Q: What is the target, and where does the binder sit on it?

A: It is a Nocardioides protein containing an L,D-transpeptidase catalytic domain. The site is mostly loops, rich in arginine and proline, with some strand and helix.

Q: The binder is a helical miniprotein of 63 residues.

The target sequence is: MRWRQWLVPALLWVLALTACTTPNAAPDAVPAATSTATSTATPTAPRASSAATSTEWAARIPARTRQVVRTISSDRWCTRVHCTVTQAWAKSHGRWTMVREFRSSIGPQGWGKTRKDDGRTPVGVFRIKITFSTTATNPGRMPWRRRLPTSNVTDDNGRLYNTWVEEPWRTDGDRPSMRSGFVVDYNHVRLRAGAGPAPVQGAGSGIFYHTSRPGRPWEPSEGCTRVGDPRDMRWLLTWLRPGTRPRVVQNL

The starting binder is: MLRETLRAYNKDFNDPDFTDDEEKDAAEELFDILLTMGLSEEEAADIVERYQRGYRRRKRRRR

Predicted complex (target, then binder):
């Protein structure tokens, strides 16, 4: 009954700038590697923190969820606020086990997105709205859409704010950093015009997990999560199952 | 893929410990998944409503 109400939502206005498909990070966003190479000479990497291996976040997700993609701050390989690790967790026999951990990066201002263009990545628990790749067929089992040169989740004011659209004039929707990933269900993102609750204008749009640009695994995003190695992203797409009710868990 | 997903949700809807709040969240999520897999709104609603009716019937039996 409630979900049928999505057919008649109200409320759209105001333009948002592209939030998370980082075009190219500014060249002078100092690579953490150049600035932090010196910091790694001081202490050896500390042993894994209790936050990195903690499962306290499990209390904040549905009890029936059995897969989690978790991103948290980490100084293991760079020391800027955008430096993170992303972890894949699976629940079996009531216990959570980390299956894989890999390099990632977020917005240059860190966590706590509340508005467009704040350079921050959202905190909290989210669903995965849809996966995508440029492959001819779905590489995994999640709901999936082929990413095309025309593909965009728009910042345009009005009915298309935070909506996946195919723009005939666009040529860069399948740029290297966008060739595999998924859309985080942030701010009522839509997969077609008019479907579901209206996004809140100015609260942010286009929050993805996608990859880093080739050779730049430390580069910040504008608010998305960049998986440093595209092989890890492809693995995620093959690993996720909709029946486990996967959740994205950010900074928890 | 679709069959496997539906089996998982059906198992939850039939679980004696499934709560009303969990049922509402699962119904919303399943509906969204079915739409993104290409079902029409009518088709997705019919499936979800069938699971919800089964849940309500079993819950009445438990008192």

What kind of evidence is there?

A: Nothing here is measured: all structures and effects on binding are a model's predictions.

Q: What happens with Glu4Arg and Thr5Arg in the binder's first helix, plus Glu29Leu in its second?

A: The design is much less likely to bind, by the model, and has no reliable placement. Originally Glu4 forms a salt bridge with target Arg141, and Thr5 rests on target Pro242. Glu29 lies against target Arg127 and Arg245 and bridges to Arg247. Removing acids and adding positive charge probably suits these arginines poorly, though the mutations cannot be judged separately. The start remains the working design.

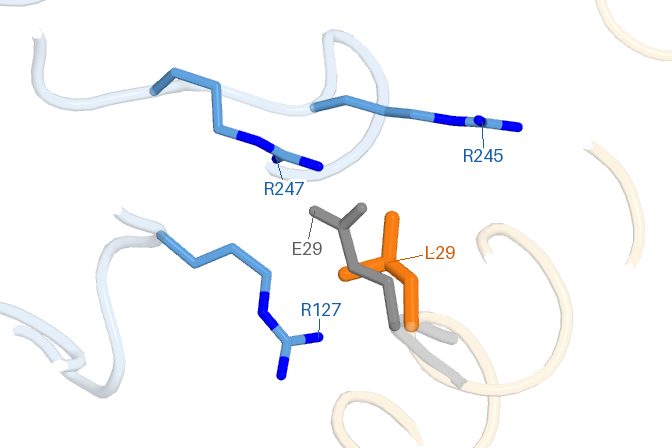
Glu29Leu laid onto the earlier pose, with the old side chain gray, the new one orange, and target Arg127, Arg245 and Arg247 blue. In every panel, a dashed line is a polar contact in that particular model; some don't hold up in repeat predictions, and the text doesn't count them.

Q: And Ala8Tyr and Tyr9Glu in the first helix, with Asp32Gln in the second?

A: Binding is predicted to be far weaker, so these are dropped. Beforehand, Ala8 touches target Gly243, Tyr9 lies on target Arg245, and Asp32 pairs with target Lys129. The model cannot settle on a new pose, but crowding at position 8, a lost ring and a lost charge are all plausible causes.

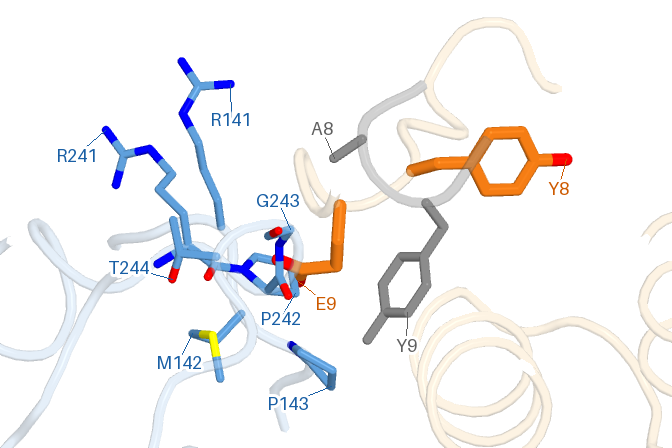
Ala8Tyr and Tyr9Glu laid onto the earlier pose, near target Pro242, Gly243 and Thr244.

Q: What about Met1Gln at the binder's tip, together with Tyr9Phe and Glu28Asp?

A: The modelled interaction gets stronger, and this becomes the working design. Gln1 and Phe9 keep their predecessors' contacts with target Arg141 and Arg245, respectively. In the second helix, position 28 trades contact with target Trp6 for a salt bridge to target Arg127. Binder Asp25 gains bridges to Arg127 and Arg245, while binder Asp12 loses its bridge to Arg245 and settles against target Arg64. Better charge pairing may explain the gain, but no single mutation can take the credit.

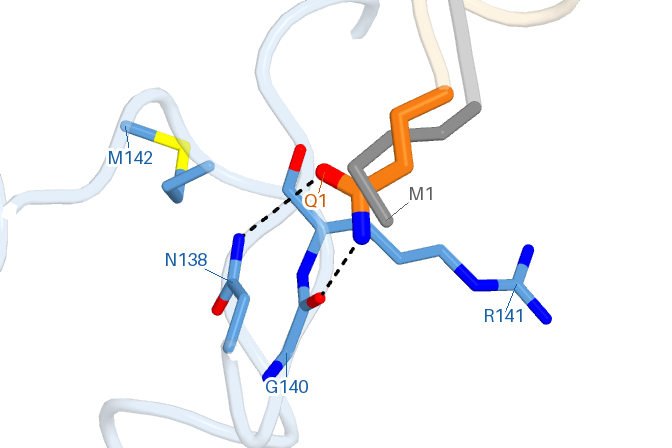
Met1Gln beside target Gly140, Arg141 and Met142.

Q: How does Glu29Asp fare on that background?

A: It is expected to be a much weaker binder and is not kept. Glu29 here lies along target Arg127 and Arg245 and bridges to Arg245 and Arg247. Aspartate, a carbon shorter, bridges to Arg127 and Arg247 but loses the packing. Binder Asp28 also loses its bridge to Arg127, and binder Asp12 its packing against target Arg64. Reach seems to matter as well as charge.

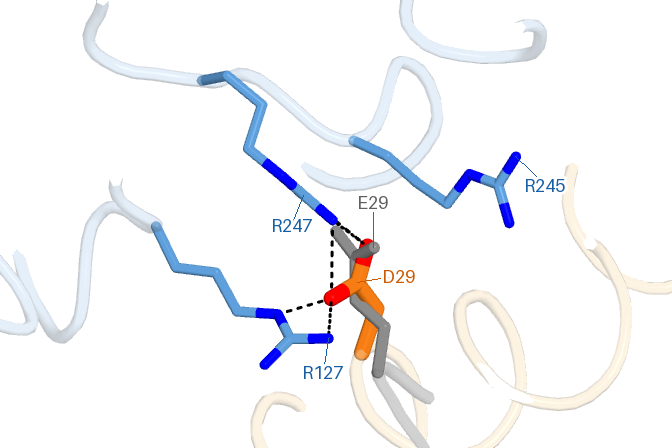
Glu29Asp among target Arg127, Arg245 and Arg247.

Q: And Glu29Asn?

A: This is predicted to weaken binding greatly, so glutamate stays. The binder adopts a different pose, where Asn29 touches only target Arg127. A short, neutral amide cannot replace the salt bridges to target Arg245 and Arg247, which may help hold the original orientation.

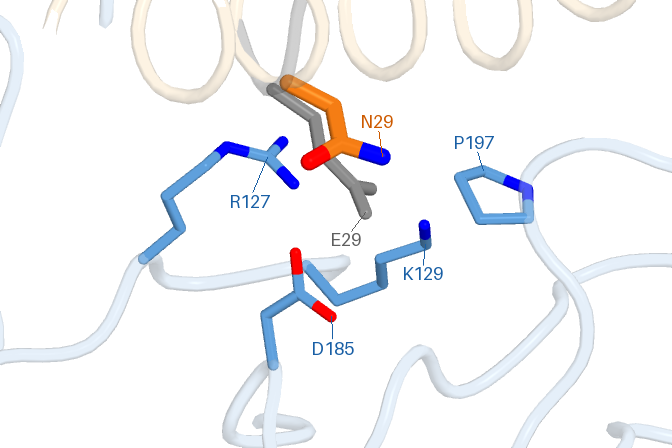
Glu29Asn, with the old binder laid onto the new pose, near target Arg127, Lys129 and Asp185.

Q: What does Glu22Lys do in the second helix?

A: The model makes binding much less likely, and the mutation is discarded. Glu22 pairs with target Arg64, whereas the lysine design has no dependable pose. Reversing the charge probably turns attraction into repulsion.

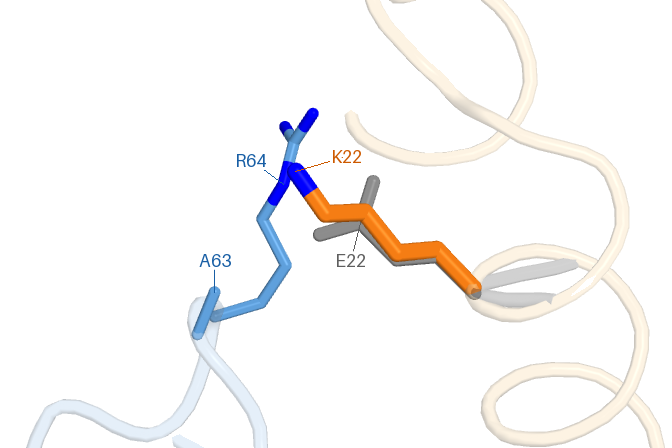
Glu22Lys laid onto the earlier pose, beside target Ala63 and Arg64.

Q: What about Glu4Arg by itself?

A: It is predicted to bind more weakly, so Glu4 stays. The salt bridge to target Arg141 gives way to neighboring positive charges. The setback is smaller than when Thr5Arg and Glu29Leu accompany it, although the backgrounds differ.

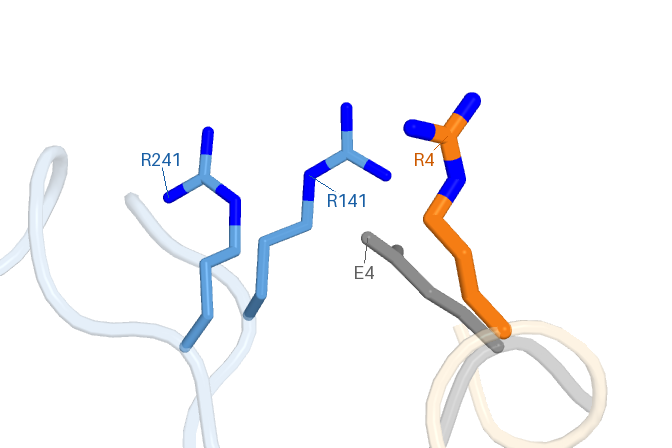
Glu4Arg near target Arg141 and Arg241.

Q: Suppose Gln1Lys, Asp12Ile and Glu22Ile come together?

A: That design is expected to be a far weaker binder and is set aside. In the working design, Gln1 touches target Arg141, while Asp12 and Glu22 reach target Arg64 from the first and second helices. No trustworthy pose emerges afterward. Isoleucine cannot form those acids' salt bridges, and lysine may repel Arg141.

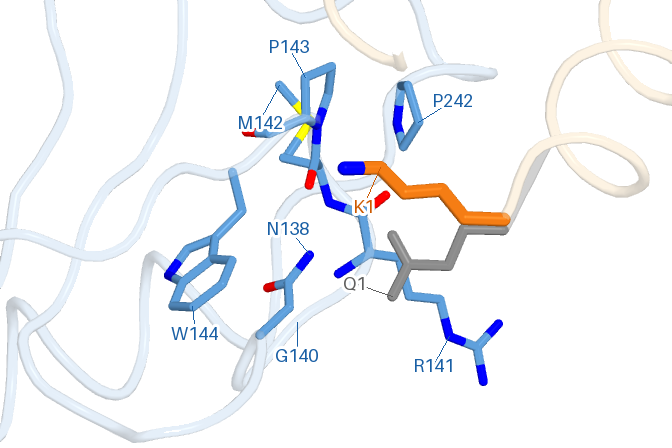
Gln1Lys laid onto the earlier pose, near target Gly140, Arg141 and Pro143.

Q: And Glu4Arg with Phe18Val, in the loop after the first helix, and Ala26Leu, in the second helix?

A: The modelled interaction gets much weaker, and none is kept. Arg4 again brings like charge to target Arg141, this time lying against it. Val18 only grazes target Arg64, where phenylalanine fits closely. Leu26 makes fuller contact with target Arg245 than alanine does, but binder Asp12 and Asp25 lose their bridges to target Arg64 and Arg127, respectively. The added packing apparently cannot offset these losses.

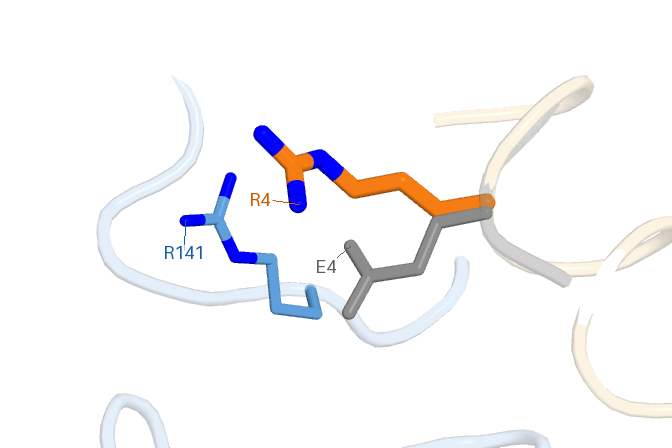
Glu4Arg beside target Arg141, with the old binder laid onto the new pose.

Q: What comes of Leu35Val, in the second helix?

A: It is predicted to bind more tightly and becomes the working design. Neither leucine nor the smaller valine keeps a steady contact with the target, so the contacts do not explain the gain.

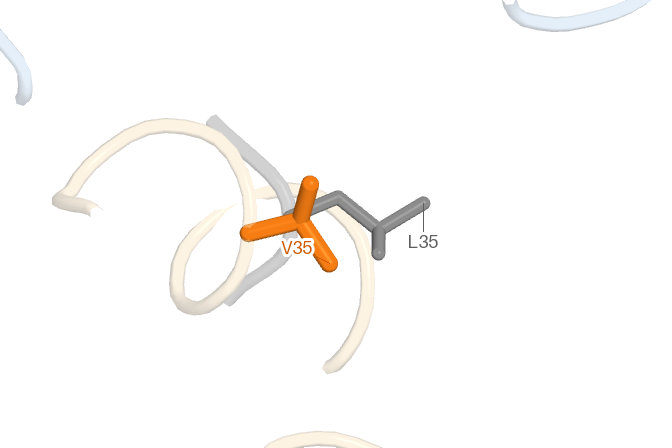
Leu35Val, with no target residue close enough to be drawn.

Q: How about Glu22Asp?

A: Predicted binding is much weaker, so Glu22 is retained. Aspartate keeps the bridge to target Arg64 and adds packing against it, and binder Asp25 gains a backbone hydrogen bond with target Arg245. However, binder Asp12 loses both its packing and its bridge with Arg64, and binder Gln1 loses a hydrogen bond to the backbone of target Arg141. The shorter acid may hold Arg64 at the expense of that arginine's other partners.

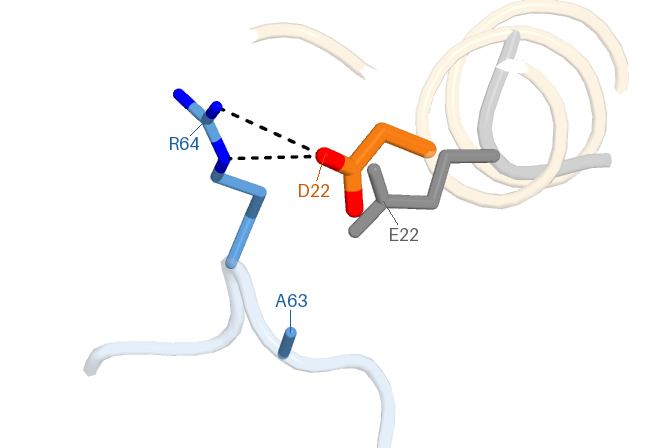
Glu22Asp beside target Ala63 and Arg64.

Q: What of Asp12Trp and Glu22Gln, with Glu41Gln in the third helix?

A: By the model, this design is far less likely to bind, and it is dropped. Asp12 and Glu22 normally pair with target Arg64, and Glu41 with target Arg192. The replacements are all neutral, and no convincing pose remains. Lost charge is a likely cause, though tryptophan's bulk could contribute.

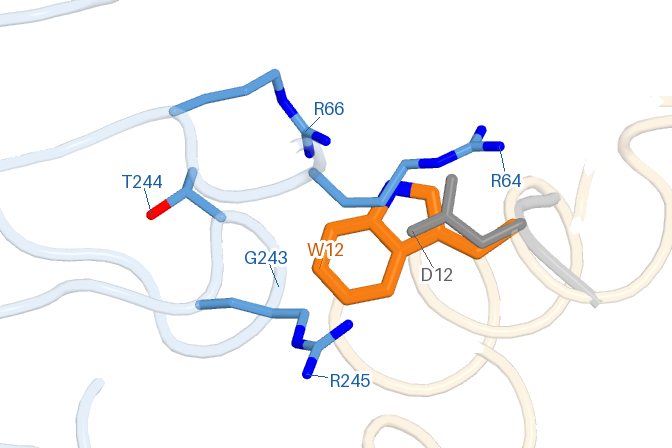
Asp12Trp laid onto the earlier pose, near target Arg64, Arg66 and Arg245.

Q: What does Glu29Asp do now that Val35 is present?

A: Again the modelled interaction gets much weaker, and Glu29 stays. This time aspartate bridges to target Arg127, Arg245 and Arg247 and still lies against Arg245. As before, it loses packing against Arg127, binder Asp28 loses its bridge there, and binder Asp12 loses packing against target Arg64. A residue can look well paired while the surrounding network suffers.

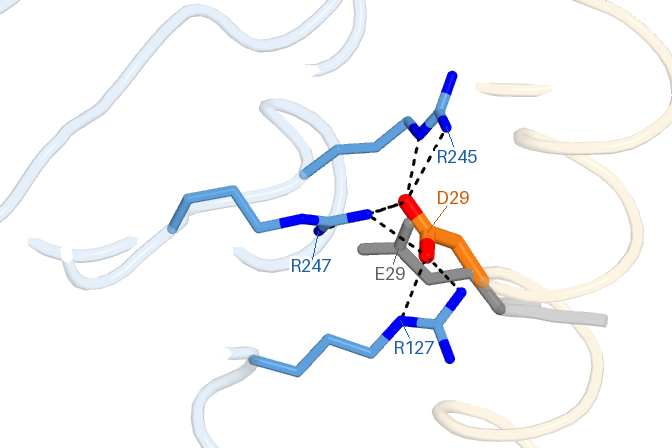
Glu29Asp with target Arg127, Arg245 and Arg247.

Q: And Thr5Tyr?

A: It is predicted to weaken binding and is not carried forward. Threonine touches target Pro242, and the larger ring also reaches target Pro143. The pose shifts: binder Glu4 gains contact with Pro242, but binder Ile33 leaves Pro242, binder Thr36 leaves Pro143, and Gln1 loses its hydrogen bond to target Arg141. The ring may wedge the second helix away from the prolines.

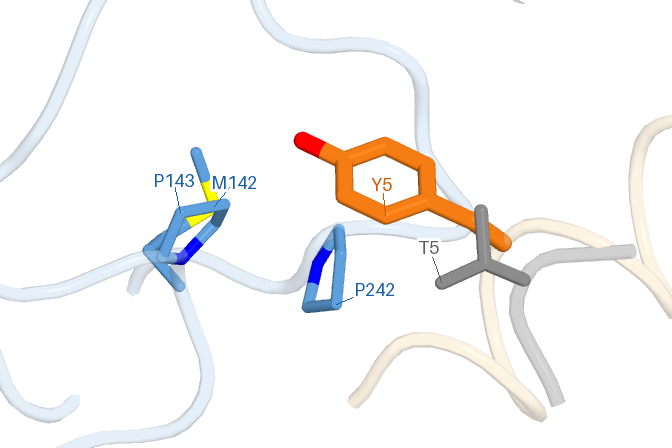
Thr5Tyr near target Met142, Pro143 and Pro242, with the old binder laid onto the new pose.

Q: What happens with Gln1Glu, Glu22Met and Ala26Gln?

A: A much weaker binder is expected, so the working design stands. Beforehand, Gln1 touches target Arg141 and hydrogen-bonds to its backbone, Glu22 pairs with target Arg64, and Ala26 just brushes target Arg245. The new design cannot be placed with confidence. Losing Glu22 fits the other results at that position, but its share is not isolated here.

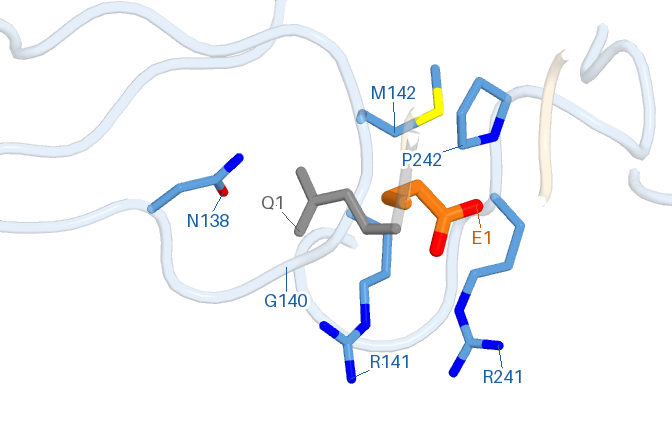
Gln1Glu near target Gly140, Arg141 and Arg241.

Q: How does Thr36Ala, late in the second helix, turn out?

A: It is predicted to strengthen binding and joins the working design. Threonine touches target Ile130, Pro143 and Leu191, while alanine touches only Pro143. Binder Asp32 switches its salt bridge from target Lys129 to Arg127, and Gln1 loses its hydrogen bond to target Arg141. Removing a hydroxyl from a nonpolar patch may help, as may the new pairing, but the contacts leave the cause open.

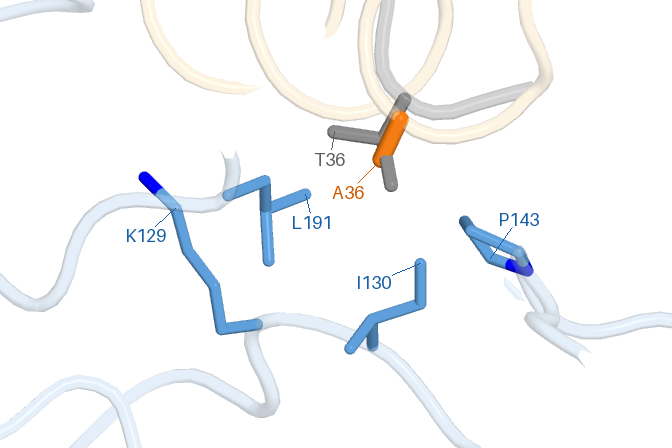
Thr36Ala among target Lys129, Ile130, Pro143 and Leu191.

Q: And Asp25Glu, in the same helix?

A: Predicted binding is essentially unchanged, and Asp25 stays. Aspartate bridges to target Arg127 and Arg245, whereas glutamate bridges to target Arg247 and touches target Pro62. With several arginines nearby, either acid seems able to find a partner.

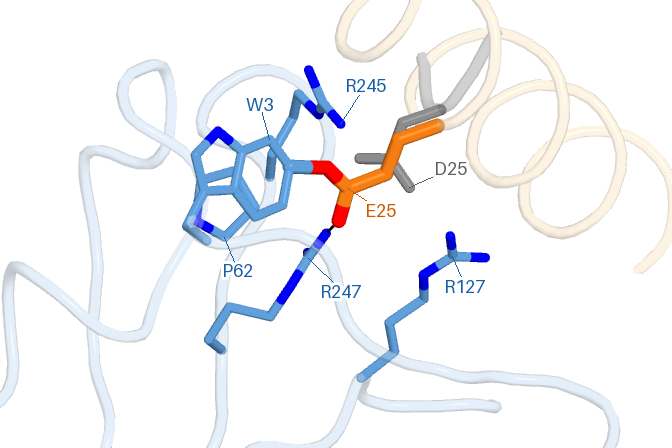
Asp25Glu near target Pro62, Arg127, Arg245 and Arg247.

Q: Which design is best overall?

A: The one carrying Met1Gln, Tyr9Phe, Glu28Asp, Leu35Val and Thr36Ala. It is predicted to bind far more tightly than the start, with a confidently modelled interface.

Its sequence is: QLRETLRAFNKDFNDPDFTDDEEKDAADELFDILVAMGLSEEEAADIVERYQRGYRRRKRRRR

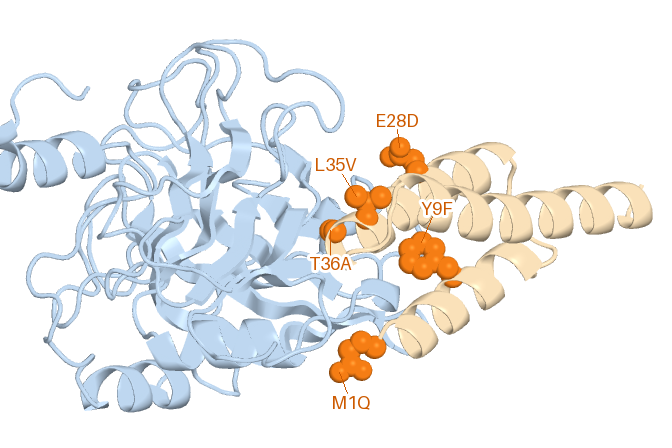
The whole final complex, with the target pale blue, the binder pale orange, and side chains that differ from the start as orange spheres.

Q: So what does this target want from a binder?

A: The predictions favor well-placed acids facing its arginines. Binder Asp12, Asp15 and Glu22 surround target Arg64. Binder Asp25, Asp28, Glu29 and Asp32 engage the target cluster of Arg127, Arg245 and Arg247. Binder Glu4 and Glu41 pair with target Arg141 and Arg192, respectively. Positions 22 and 29 favor glutamate specifically, while position 25 accepts either acid.

For packing, the favored design lays Phe9 and Phe18 against target Arg245 and Arg64, and sets Thr5, Ile33, Ala36 and Met37 against the target's prolines. Smaller side chains are preferred in the comparisons at binder positions 5, 35 and 36. The predictions argue against positive charge at positions 4 and 22, a bulky ring at position 5, and shortening or neutralizing Glu22 or Glu29.